# Designing a nanobody against a Campylobacterota transporter

The target is a transporter from Campylobacterota, or possibly one domain of it.

Target sequence: MKISARNQIKATVASMTTGMVNERLALLTSKGAKLSSVITSESAKEMSLKEGDTVTALFKATHVMLSTAHIDGISARNQLEGTIENVVKGMVSTEITLVTEGGEQIVSIITNEAAEELGLESGQKAVAIIKSSDIMVAK

Starting nanobody, numbered sequentially rather than by an antibody scheme: QVQLVETGGGLVQPGGSLRLSCTASGFTFSFSGMTWYRQAPGKQRELVAVIAADGDYTNYTDSVRGRFTISRDNTKNMVYLQMNSLKPEDTAVYYCNVAGSDSWGQGTQVTVSS

The predicted pose of the binder on its target:
């Protein structure tokens, strides 16, 4: 799929919870991780989305936050632990590739200042933090 | 190449129990999410249960919740479906699969009938 979102992960819709205007999705990725996503009820209906469907989870690298450890008490529903595989420093931002234990690659783009302050280097453990509302699904 | 072999199906009376097994090969099982689906005659294949790679997340379709239990043994590359309190409506061919995959084995027939 050709789209500007850098993160594209195959998954099965494991559950759907219907609210008044939104659907909350639990996605089980092919590499064994669980992702939470929230989409509009209108989008879910237009896609004829149901439990058991194969989808692609899509999210932008700029929407992936990084921390050095799991954070309790944060409203973001997705915290994916991994090891930093690559760090590419640009003029104002740093691109970081994180690989989960299961082999899922997640790309994050953060400011140079944040990357330096957190001491993010290849081989270090880190946690990717992604809001459920920032994860789109494509069928 | 992914290979999935389902076993443990059979004929059982209503209220009975069966345990299905799925032997998986051709991929790194311990890092893969696993699923069970079923397909009754004349119906589309439907999701039954899911389990994350480490077993920390499971979920079930509403019609089997509380009666079926999915589990896995990563040392044996096996996923299981324990089916209790079986009903005629559970009659179907049962398939295991890898999450996000469209590759299917032959399945195992479960028939619930007096």

Every structure and change in binding described here is a computer prediction, not an experimental observation.

## Phe31→Trp

What does Phe31→Trp do to binding? It is predicted to impair it. In the binder's CDR1 loop, Phe31 lies against target Glu101 and Gly102 and makes a backbone hydrogen bond with target Gly32. Tryptophan keeps all but the Glu101 contact. Its larger ring may fit less comfortably, though the contacts do not settle the cause. Phe31 stays.

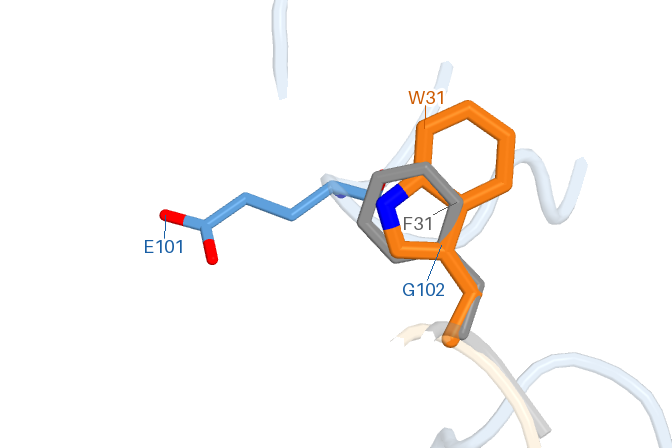
Phe31→Trp beside target Glu101 and Gly102, with the old side chain gray, the new one orange and target residues blue. Each close-up shows one of several predicted models, with close polar atoms joined by dashes; a bond that most other predictions lack is treated as absent in the text.

## Ala52→Val and Ser101→Asn

Does the binder attach better after Ala52→Val and Ser101→Asn? No, it is predicted to attach about as before. In CDR2, valine rests against target Leu28, which alanine only grazes, while CDR3 position 101 still just brushes target Thr54. Binder Ser32, Val98 and Ala99 also gain contacts with target Ser30. The added contacts bring no clear advantage, and neither replacement is kept.

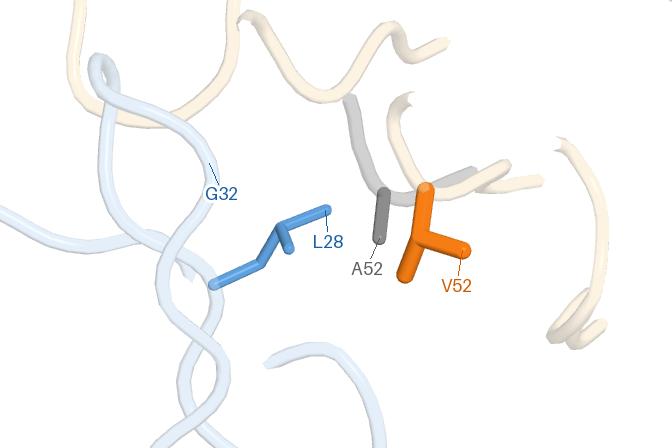
Ala52→Val with target Leu28 and Gly32.

## Gly100→His

Would the Gly100→His variant improve on the best design so far? No, it is a large predicted setback. Gly100, in CDR3, hydrogen-bonds through its backbone to target Thr12. With histidine, no reliable bound arrangement emerges. Such a close backbone approach may leave no room for a side chain, and glycine stays.

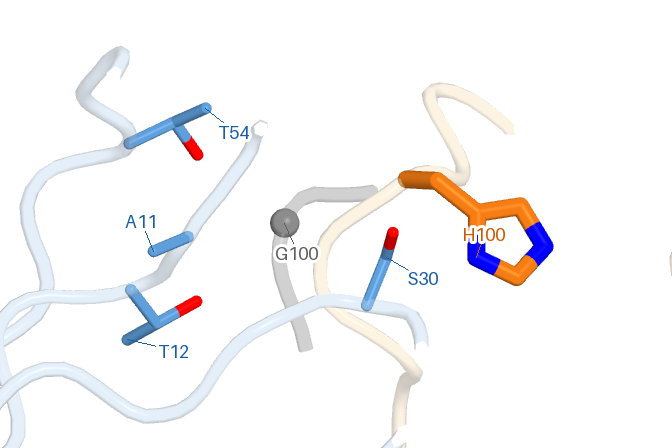
Gly100→His laid onto the earlier design's pose, with target Ala11, Thr12, Ser30 and Thr54.

## Tyr57→Lys

How does Tyr57→Lys alter recognition of the target? Predicted recognition worsens sharply. The CDR2 tyrosine lies against target Ala14 and Lys34, whereas the lysine variant cannot be placed with confidence. The replacement probably both removes a broad packing surface and brings a positive charge near that of target Lys34. Tyr57 is retained.

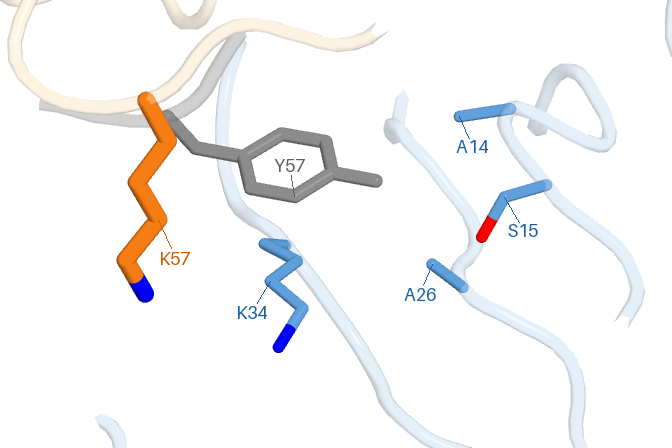
Tyr57→Lys laid onto the earlier design's pose, with target Ala14, Ser15, Ala26 and Lys34.

## Ala99→Gly

Is Ala99→Gly likely to reinforce the interaction? No, it is expected to undermine it badly. Ala99, in CDR3, sits against target Leu28, and without its methyl group the binder's position becomes uncertain. Losing a small hydrophobic contact, loosening the loop, or both could be responsible. Alanine stays.

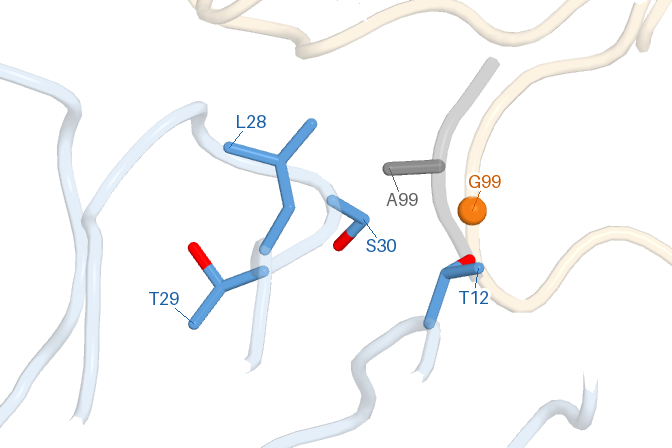
Ala99→Gly with target Thr12, Leu28, Thr29 and Ser30.

## Ala99→Tyr

And what does Ala99→Tyr do to binding? It greatly impairs it in the prediction. The alanine's contact with target Leu28 gives way to a complex with no dependable geometry. An aromatic ring is plausibly too big for a space that suits a methyl group, and the variant is dropped.

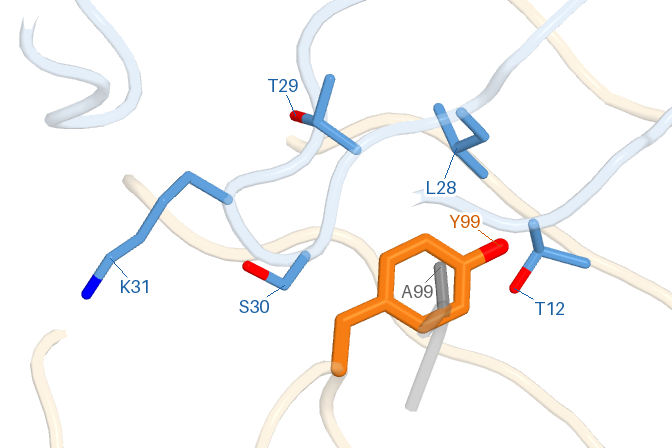
Ala99→Tyr with target Thr12, Leu28, Thr29, Ser30 and Lys31.

## Gly100→Pro

After Gly100→Pro, does the binder attach better? No, it is predicted to attach far less well. No convincing complex replaces the one in which Gly100 bonds to target Thr12. Proline adds bulk, restricts backbone angles and lacks an amide hydrogen, any of which could spoil that approach. Glycine remains.

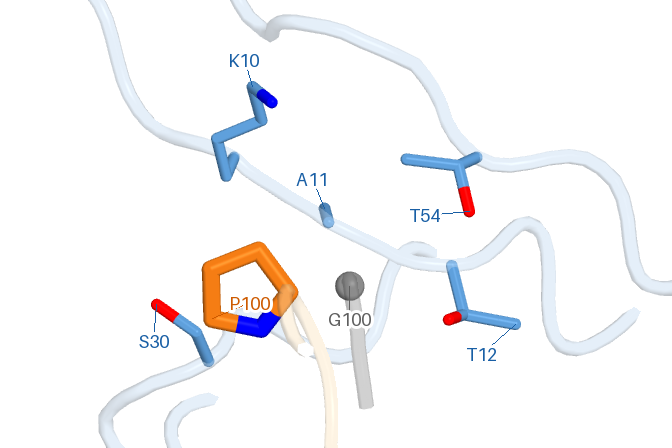
Gly100→Pro laid onto the earlier design's pose, with target Lys10, Ala11, Thr12, Ser30 and Thr54.

## Gly100→Thr

Would adopting Gly100→Thr be an improvement? No, the computed result is a severe setback, and it is not adopted. Threonine offers a hydroxyl, but no trustworthy placement shows it replacing glycine's backbone bond to target Thr12. Its branched side chain may crowd the target or distort the loop.

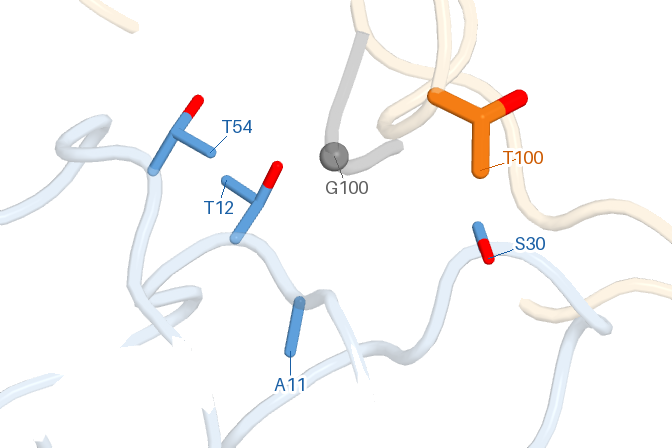
Gly100→Thr laid onto the earlier design's pose, with target Ala11, Thr12, Ser30 and Thr54.

## Ala53→Val and Gly100→Pro

How do Ala53→Val and Gly100→Pro together affect recognition? Modelled recognition becomes much worse. Beforehand, CDR2 Ala53 skims target Gly32 and binder Gly100 bonds to target Thr12; afterwards, the binder has no well-defined position. Proline alone already does comparable harm, so all we learn about valine is that it fails to rescue it. Both are discarded.

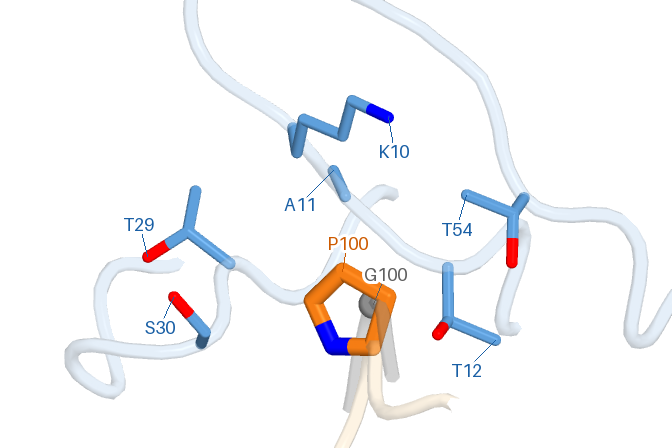
Gly100→Pro with target Lys10, Ala11, Thr12, Thr29, Ser30 and Thr54.

## Ala99→Leu

Should we expect Ala99→Leu to strengthen the interaction? No, it is predicted to weaken it greatly. Leucine might seem a natural partner for target Leu28, which alanine already touches, yet the variant docks nowhere with confidence. Fit appears to matter more here than added hydrophobic surface, and Ala99 stays.

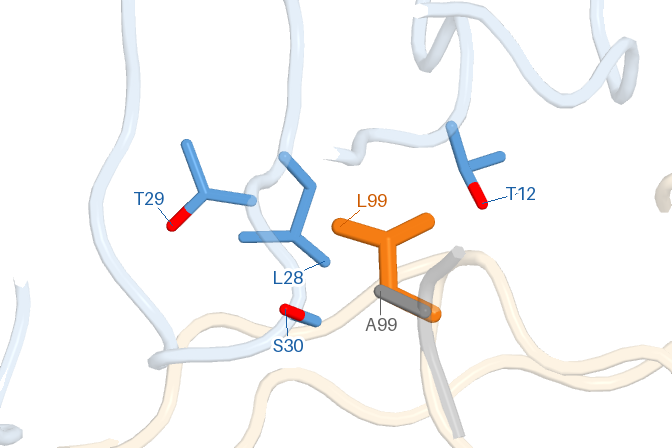
Ala99→Leu laid onto the earlier design's pose, with target Thr12, Leu28, Thr29 and Ser30.

## Gly100→Leu

What is the effect of Gly100→Leu on binding? Predicted binding falls steeply. Glycine's bond to target Thr12 again gives way to an unresolved complex. Polar and nonpolar replacements fare alike, suggesting that the trouble lies in having a side chain at all. The starting sequence remains the best design so far.

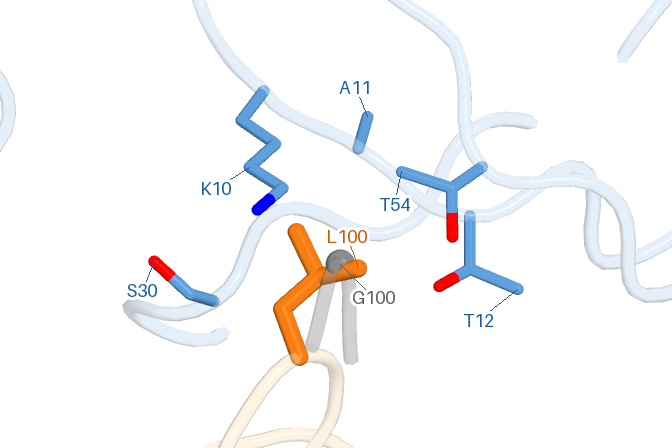
Gly100→Leu with target Lys10, Ala11, Thr12, Ser30 and Thr54.

## Phe31→His and Ser101→Thr

With Phe31→His and Ser101→Thr, does the binder hold the target better? Yes, it is predicted to attach better, and both replacements are carried forward. Histidine keeps the backbone bond to target Gly32 and the contact with target Gly102, but loses target Glu101. Threonine lightly brushes target Ser30 as well as Thr54.

These small shifts do not explain the gain, and neither replacement can be credited alone. Tryptophan also loses the Glu101 contact, so that loss by itself does not seem to decide the outcome.

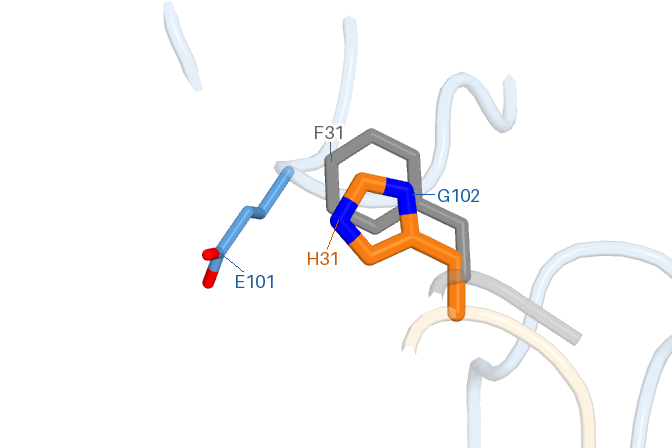
Phe31→His with target Glu101 and Gly102.

## Gly100→Thr alongside His31 and Thr101

Would Gly100→Thr improve this updated design? No, it is once more a large predicted setback. Glycine still bonds through its backbone to target Thr12, and the threonine variant still lacks a credible placement. Changing the neighbouring residue does not appear to relax the need for Gly100, which stays.

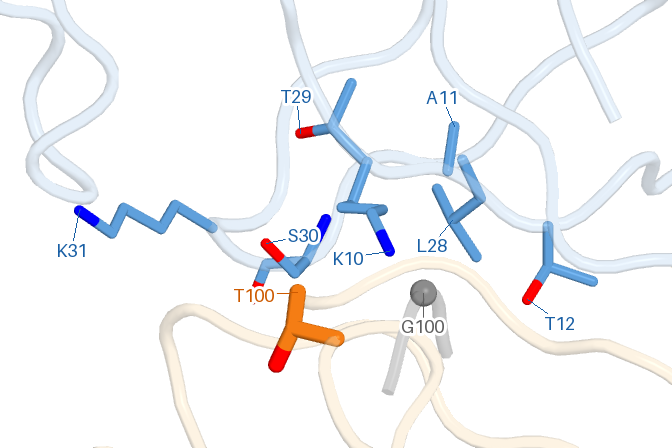
Gly100→Thr laid onto the earlier design's pose, with target Lys10 to Thr12 and Leu28 to Lys31.

## Ala52→Gly

How does Ala52→Gly change the way the binder recognises the target? Predicted recognition improves, and the replacement is kept. The residue itself makes only glancing contacts, with target Leu28 and Lys34 before and Leu28 and Gly32 after.

The larger changes happen around it. New backbone hydrogen bonds join binder Gly33 to target Ser30 and binder Ala53 to target Gly32, and binder Leu47 reaches target Ala14. In exchange, binder His31 loses its bond to target Gly32, binder Asp56 its salt bridge to target Lys34, and binder Tyr57 its bond to target Ser15. Since valine is tolerated here in a paired variant, simple crowding is an unlikely explanation. Glycine may instead let the loops settle into a different backbone pairing.

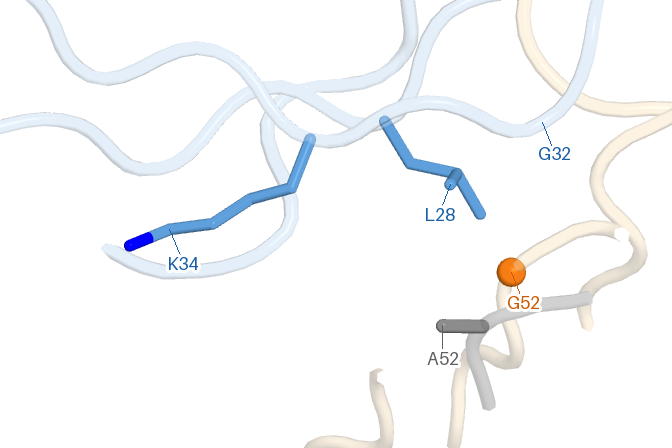
Ala52→Gly with target Leu28, Gly32 and Lys34.

## Asn59→Asp

Is the interaction likely to be reinforced by Asn59→Asp? Yes, it is computed to be stronger, and Asp59 joins the best design so far. This CDR2 position trades a hydrogen bond to the backbone of target Ala14 for one to target Ser15, while binder Tyr57 gains contact with target Leu28. Aspartate is nearly the same size as asparagine, but its charged carboxylate is a strong acceptor that may suit the serine well.

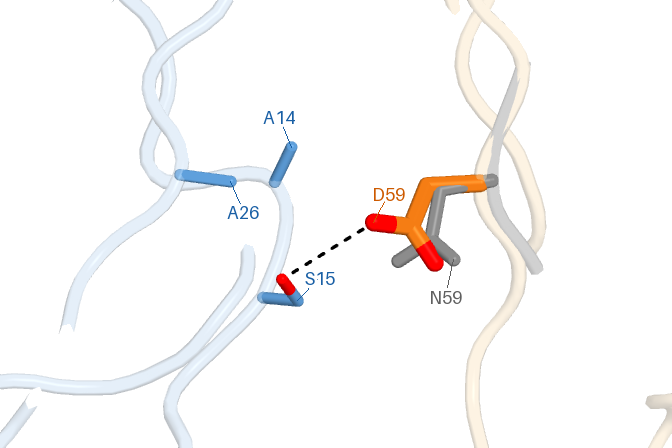
Asn59→Asp with target Ala14, Ser15 and Ala26.

## Gly33→Ala

What does Gly33→Ala mean for binding? It is predicted to impair it severely. The new CDR1 methyl group meets target Leu28, but the backbone bond to target Ser30 disappears, and binder Ala53 loses both its bond and its packing with target Gly32. The methyl probably holds the backbones apart, costing more than it contributes. Gly33 is retained.

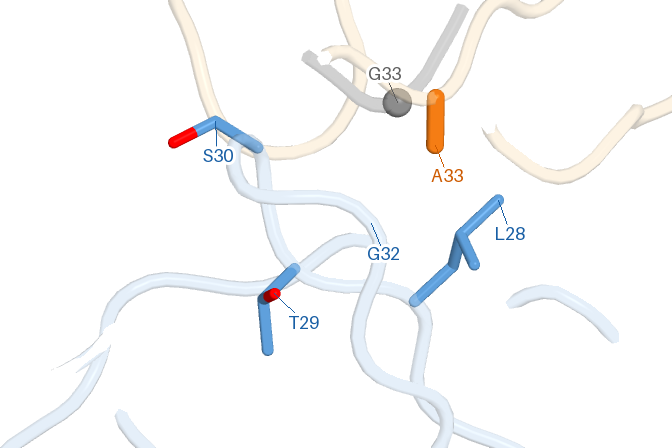
Gly33→Ala with target Leu28, Thr29, Ser30 and Gly32.

## Ala99→Thr

Would exchanging the best design so far for the Ala99→Thr variant help? No, the prediction is a major setback. Alanine rests on target Leu28, whereas threonine finds no consistent partner on the target. Even this modest addition of bulk and polarity seems too much for the site, and alanine stays.

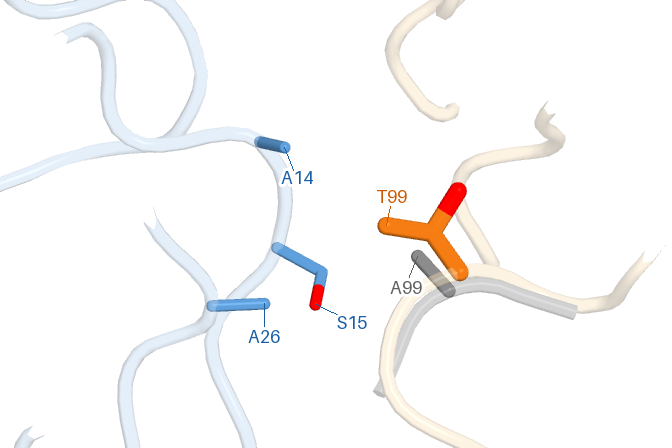
Ala99→Thr with the old binder laid onto the new pose, showing target Ala14, Ser15 and Ala26.

## The resulting design and what the target wants

The best design overall carries Phe31→His, Ala52→Gly, Asn59→Asp and Ser101→Thr. It is predicted to bind far better than the starting nanobody, and its interface is modelled with confidence.

Final sequence: QVQLVETGGGLVQPGGSLRLSCTASGFTFSHSGMTWYRQAPGKQRELVAVIGADGDYTDYTDSVRGRFTISRDNTKNMVYLQMNSLKPEDTAVYYCNVAGTDSWGQGTQVTVSS

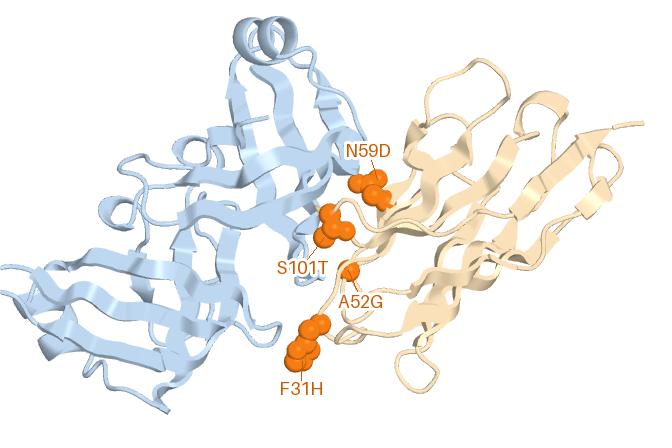
The whole final complex, with the target pale blue, the binder pale orange and side chains that differ from the start as orange spheres.

The predictions favor a binder that brings its backbone close to the target. Binder Gly33, Ala53 and Gly100 make backbone hydrogen bonds to target Ser30, Gly32 and Thr12 respectively, and glycine at binder position 52 appears to help the first two form.

Around those bonds, they favor nonpolar packing over target Ala14 and Leu28. Binder Val50 and the aromatic Tyr57 cover both, and position 99 does best with just alanine's methyl group against Leu28. Framework Leu47 and Tyr37 extend the interface to target Gly52, although neither they nor Val50 are varied here. Aspartate is preferred at binder position 59, facing target Ser15, while binder His31 and Thr101 are supported only as a pair.

The replacements to avoid, on these predictions, are a side chain at binder position 33 or 100, anything larger or smaller than alanine at 99, lysine at 57 and tryptophan at 31. On this surface, the modelled binder is better served by small residues and well-placed hydrogen bonds than by extra bulk.